Designing a minibinder for actin-related protein 2/3 complex subunit 5

The target is actin-related protein 2/3 complex subunit 5 from Zoopagales.

Target sequence: MAFRKLDVDSIEEGAFAESDFLPPGVVPAYTPAEAQSIADACSGEVRSLVQRGNYSAALTRALESPIYGNGLDEAKATAAKTVLDVLFSTKVADVPKIIEALNTEQRELLMKYIYRGFAHPENVNCSVLLTWHEKLTEVAGQGSIVRVITDRRTV

Starting binder: MDILERILRRFKSSSSSFEEIGEAIAALIFMFEMMLRDSRDGGGKDSRKIRRLIRQLKELQREIEKLR

This is the structural model for those sequences.
């Protein structure tokens, strides 16, 4: 929503809200407690994989549980930190191989977290994020950028 | 057909979709321009990557405008 202002009488928001008789594939709304439990479980599992040096599996697991929806800022921050910590722990030489192991949906989700990192730069290594963004764009193509920045589901 | 064209075919039937894409790209360019101004490495490796990103986004913006 950072790129779009709420218009008076916006049909898109009305249809969006009233369309949550959930089209197929739409993630159900979580309570803050449910979302936090999902993010915490993911964080623990990913940390274990990183400690064992399995960064590809760690990133794959981190990308399996995205937190979407309004009012879930703490859970989203936990999930984002989980992903970004894997990126910061990964050797630059391994980045292309790990990206190639991801599917298209995972690559797009990863790009969302990278852009979130750029938008909140105070606790991130921007040099590492720039490297991941460059390598990810080489694999996923510029069209993935458009899909990510226009997707209403924000992390 | 490349991935960009596939995405844009989804949005081509609506002028508001092209406006949304354009606005999103412009906001991203603005974010990277602000990062470039705040960059501490001057003409270093990160600044060059950010400039390349901005150029790529501006090219993407022009390509989308051609498809309107």

Every structure and binding outcome here is computed rather than measured.

The first design is K49N/L53F, in the binder's third helix, where K49 hydrogen-bonds to target T131 and L53 packs against target H133. It is predicted to show a large loss in affinity, so the starting binder remains the baseline. No reliable pose emerges. Asparagine may be too short to reach T131, or phenylalanine too bulky, but the effects cannot be separated.

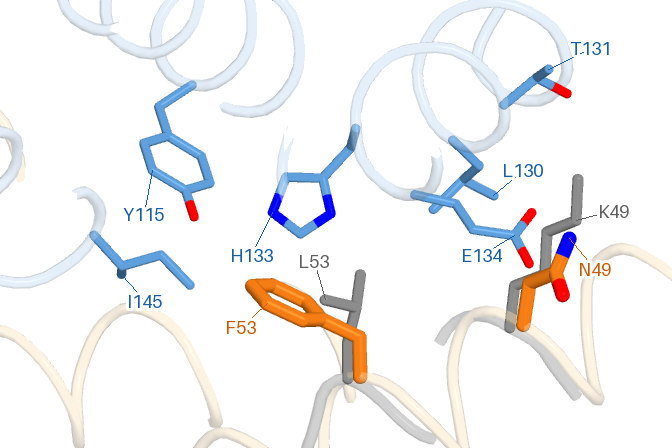
K49N/L53F near target L130, T131, H133 and E134, with old side chains gray, new ones orange and target residues blue. Throughout, dashed lines are the polar contacts of just the one model drawn; the description keeps to bonds found in a majority of the models.

F32L replaces a second-helix residue lying against target Y115 and F118. It appears detrimental to predicted binding and is dropped. The pose is again uncertain, but leucine probably covers this aromatic patch less well than a phenyl ring.

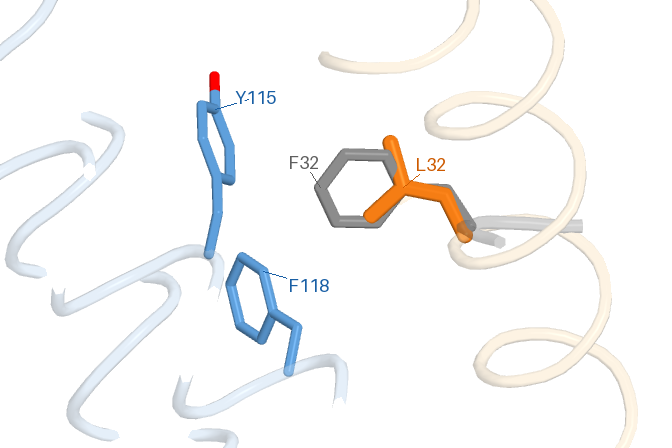
F32L beside target Y115 and F118.

Next comes F11R/K45R/K49L. Loop residue F11 grazes target T150, while in the third helix K45 has no stable partner and K49 bonds to target T131. The expected effect on affinity is beneficial, making this the baseline. In a shifted pose, R11 hydrogen-bonds to T150, including its backbone, R45 takes over the T131 bond, and L49 brushes target L130 and E134. The arginines' reach may help, though no replacement can be credited alone.

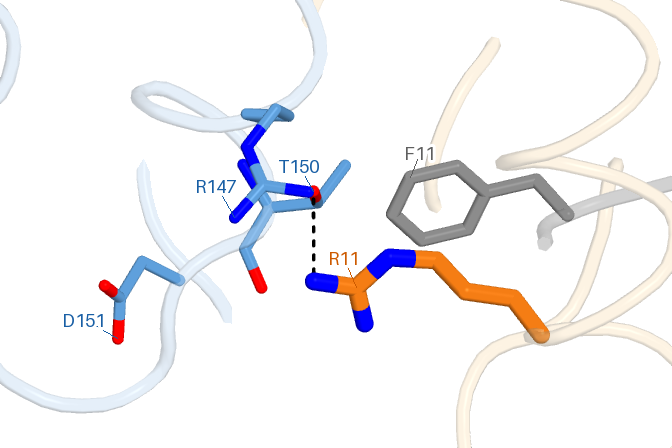
F11R near target R147, T150 and D151.

In S16R/S39A, both positions are in loops: S16 lightly touches target T150 and R152, and S39 has no steady contact. The predicted outcome is a gain, and both replacements join the baseline. R16 lies along target I149 through R152, hydrogen-bonding to the backbone, while A39 finds no steady partner. As the pose shifts, binder S14 forms a backbone bond and E20 a salt bridge with target R152, though binder R11 and A24 lose packing. A better grip on the target's tail plausibly explains the pair's effect.

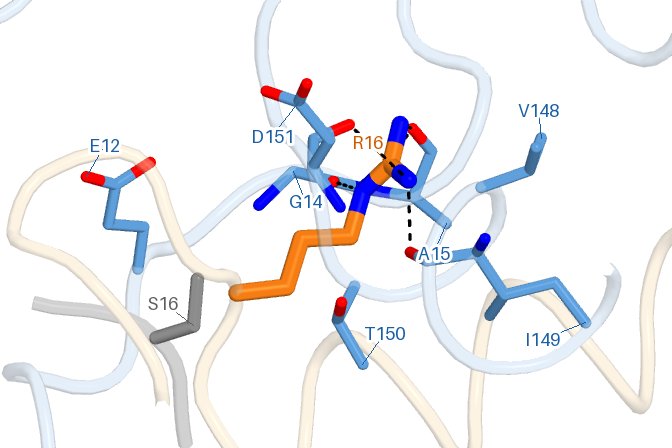
S16R near target V148, I149, T150 and D151, with the old binder laid onto the new pose.

K12R/M35Y/D46S changes a loop lysine with no steady partner, a second-helix methionine resting on target F118 and C126, and a third-helix aspartate that bonds to target S127 and packs on L130. The set is modelled as neutral for binding, so the baseline stands. The pose shifts, with R12 still unengaged, Y35 adding a bond to the F118 backbone, and S46 barely reaching its neighbors. A gain and a loss may cancel.

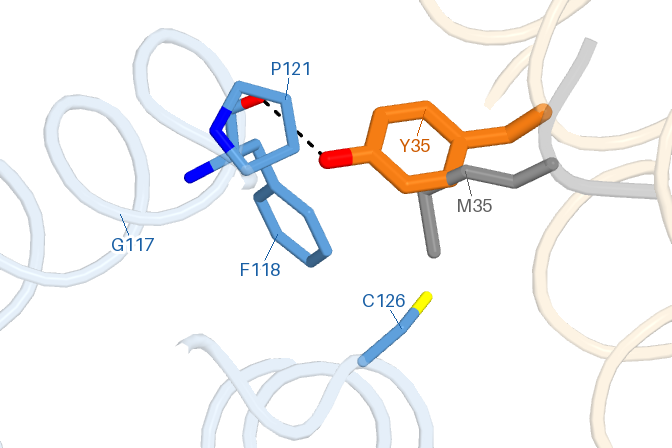
M35Y among target G117, F118, P121 and C126.

I25V shortens a second-helix side chain that meets target I149. Predicted affinity stays flat, and the baseline keeps isoleucine. Valine still reaches I149, so the missing carbon seems dispensable.

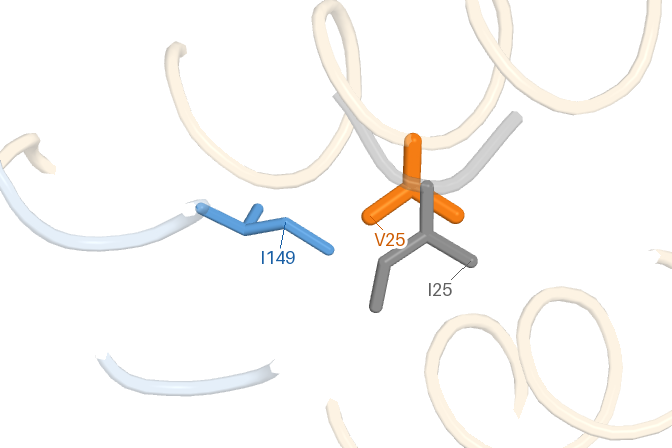
I25V beside target I149.

L60I alters a third-helix residue packed against target V146. After this replacement, the binder is predicted to gain affinity, and it becomes the baseline. I60 touches both target I145 and V146, and the pose adjusts so that binder R16 bonds to the target V148 backbone and binder A27 meets target A15. Isoleucine branches closer to the backbone, which probably suits this hydrophobic surface.

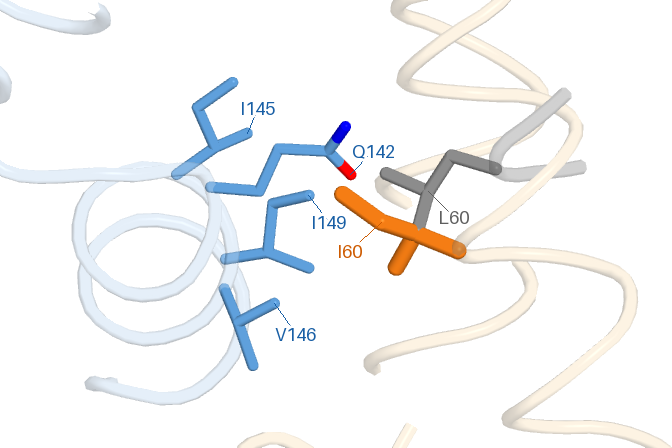
L60I near target Q142, I145, V146 and I149.

E59N changes the neighboring residue, which only skims target Q142. It appears inconsequential for predicted binding and is not kept. N59 has no stable contact, suggesting that this edge position contributes little.

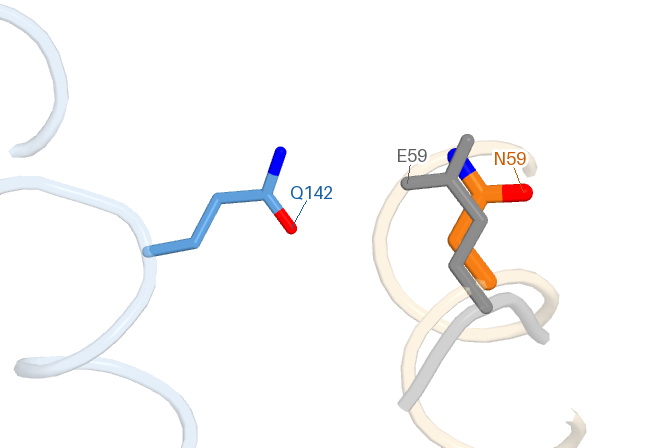
E59N near target Q142.

In I21V/E23R/D46N, second-helix I21 packs on target I149 and T150, E23 grazes target G14 and A15, and D46 contacts target M1, S127 and L130. No effect on affinity is expected, and the baseline holds. V21 keeps its partners, R23 has none, and N46 preserves the S127 bond, although binder R16 loosens its hold. Position 46 apparently does not need a negative charge.

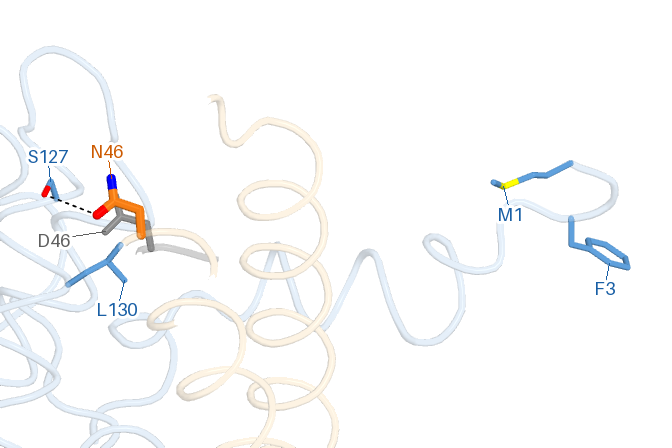
D46N among target M1, F3, S127 and L130.

I7V/M35R changes first-helix I7, which lies on target G143, V146 and R147, and M35, now against target F3 and F118. The computed outcome is a wash, so neither is carried forward. V7 retains V146 and R147, while R35 packs on F118 and bonds to its backbone. Arginine's long carbon stem may stand in for methionine.

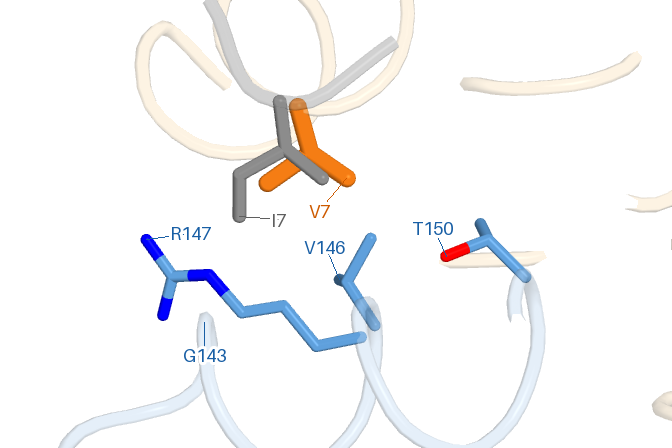
I7V near target G143, V146, R147 and T150.

I7L revisits that isoleucine and its target partners G143, V146 and R147. The prediction is neutral, leaving the baseline unchanged. Like valine, leucine gives up G143 but keeps the others, so the exact aliphatic shape seems unimportant.

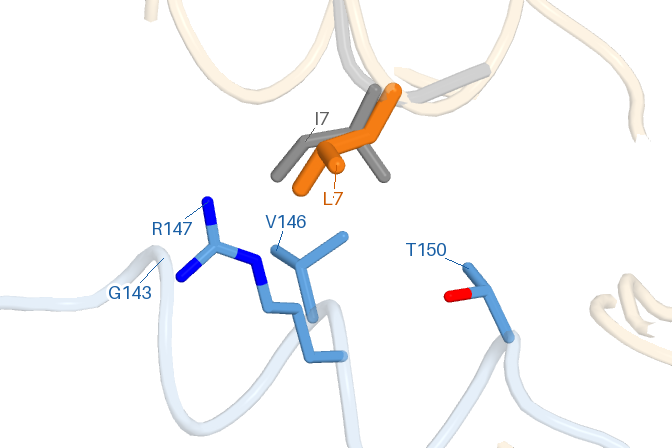
I7L near target G143, V146, R147 and T150.

I7H/F30Q/D46F replaces the same I7, second-helix F30, which has no steady target contact, and D46, the hydrogen-bond partner of target S127. Predicted affinity goes down, and the design is set aside. In a shifted pose, H7 leaves V146 and bonds to target T150, Q30 stays unengaged, and F46 packs on target C126, S127 and L130 without a hydrogen bond. Binder S14 and R16 lose tail contacts. Polarity at 7 or bulk at 46 could be responsible.

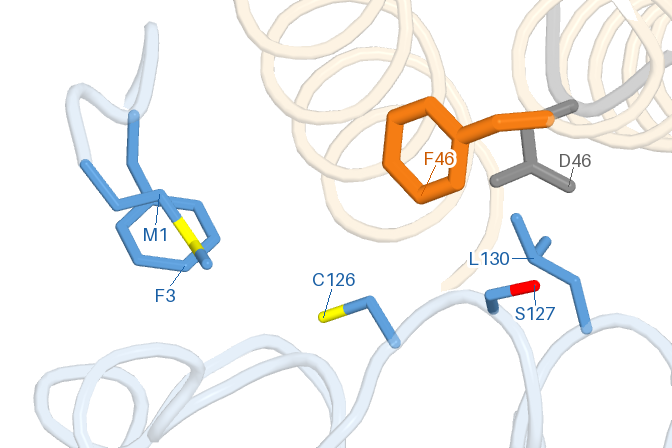
D46F among target M1, F3, C126, S127 and L130.

In I3Y/I50R, first-helix I3 barely reaches target G143, and third-helix I50 sits against target F3 and L130. The binder is predicted to lose much affinity relative to the baseline, which stays. Y3 bonds to target R147, but R50 loses F3, and the shifted pose weakens the hold on V146 and the tail. A charge in a hydrophobic site is a likely cause, though Y3 may contribute.

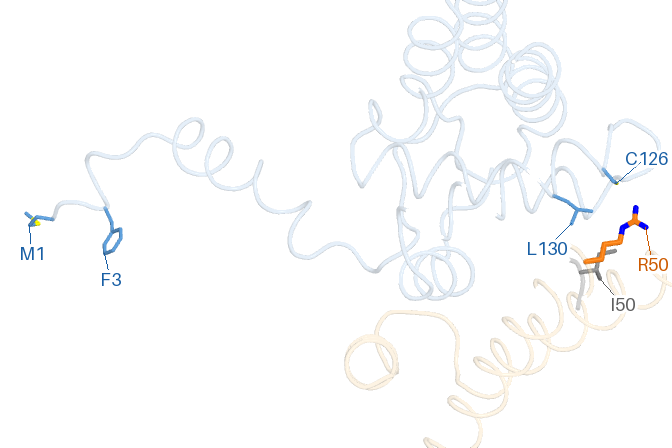
I50R near target M1, F3, C126 and L130.

Next is S15Q/D46W/Q56K. Loop residue S15 uses its backbone to bond with target R152, D46 contacts target M1, S127 and L130, and third-helix Q56 skims target H133, T137, Q142 and I145. The set appears strongly detrimental to predicted binding and is discarded. With no dependable pose, contacts cannot explain the loss. Crowding at 46 is plausible, since serine and asparagine were tolerated there while both aromatic residues belong to poorer designs.

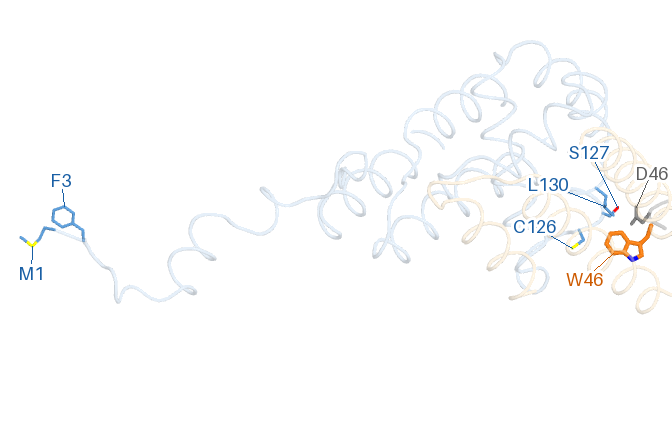
D46W near target M1, F3, C126, S127 and L130.

A27H/I50V changes second-helix A27, against target G14 and A15, and I50, against target F3 and L130. The expected effect on affinity is negligible, and the baseline remains. H27 makes no steady contact, and V50 keeps only L130. Losing F3 is thus tolerable here, which suggests that any harm from R50 came from its charge or length.

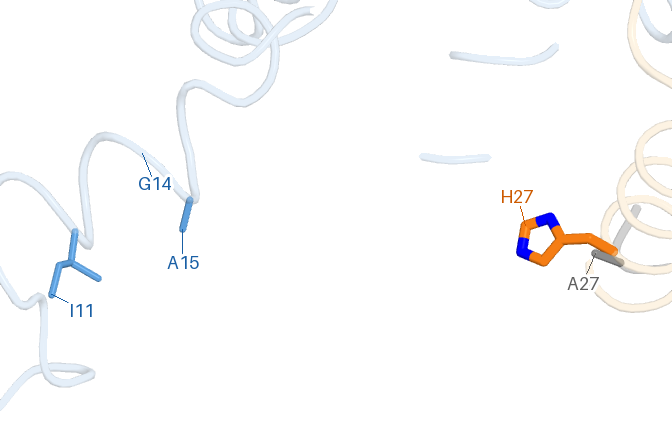
A27H near target I11, G14 and A15.

In I21L/M35W/R45T, I21 packs on target I149 and T150, M35 packs on target F3 and F118, and R45 bonds to target T131 and forms a salt bridge with E134. The predicted outcome is a large loss, so the baseline is retained. L21 adds target V146 and W35 reaches target P121 and C126, but T45 touches nothing steadily, and the shifted pose pulls binder S14 off the tail. The missing arginine or tryptophan's bulk may outweigh the new packing.

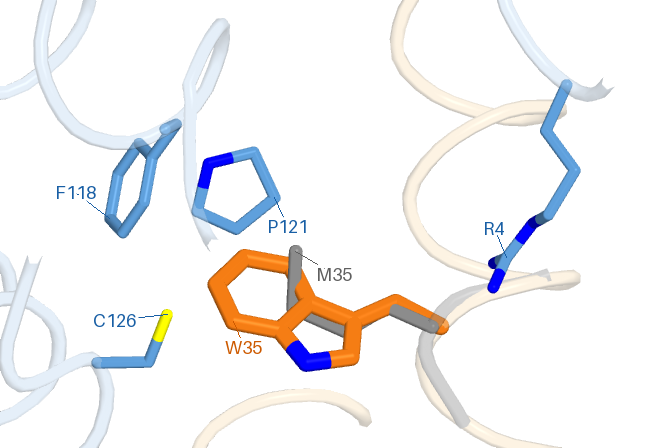
M35W near target R4, F118, P121 and C126, with the old binder laid onto the new pose.

I25H returns to the isoleucine resting on target I149. It is modelled as neutral and is not adopted. Histidine maintains that contact, as valine did, so the position seems permissive.

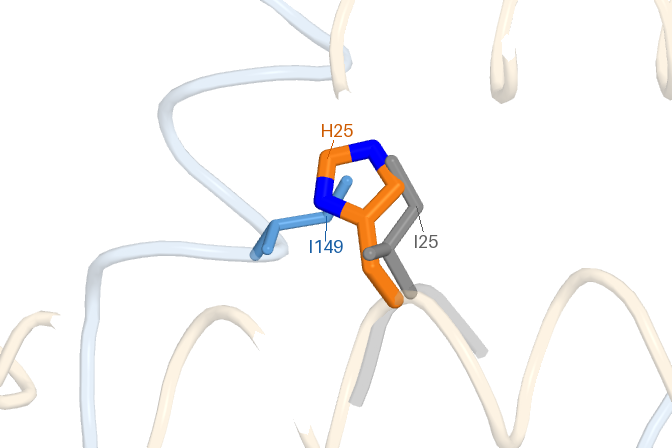
I25H beside target I149.

The best design overall carries F11R/S16R/S39A/K45R/K49L/L60I. It is predicted to bind far better than the starting binder, with a confidently modelled interface.

Final binder: MDILERILRRRKSSSRSFEEIGEAIAALIFMFEMMLRDARDGGGRDSRLIRRLIRQLKEIQREIEKLR

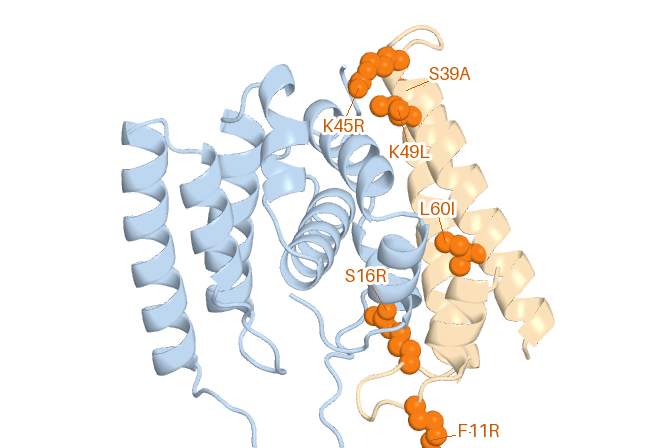
The final complex, with the target pale blue, the binder pale orange and side chains that differ from the start as orange spheres.

The predictions favor a hydrophobic center secured by polar contacts at its edges. The best-isolated preferences are phenylalanine at binder position 32, against target Y115 and F118, and isoleucine at 60, against target I145 and V146. Binder L28, M31 and M35 extend the aromatic patch's cover, and L53 rests on target H133. Aliphatic side chains suit binder positions 7, 21 and 50, facing target V146, I149 and L130, respectively.

At the edges, the models favor binder R16 along the target's tail, supported by the S14 backbone and E20 at target R152, and binder R45 at target T131 and E134. A small polar residue suits binder position 46, while 25, 27 and 59 tolerate the replacements tried. The predictions disfavor leucine at 32 and, less certainly because the changes came in groups, aromatics at 46, arginine at 50, histidine at 7, tryptophan at 35, threonine at 45 and the K49N/L53F pair.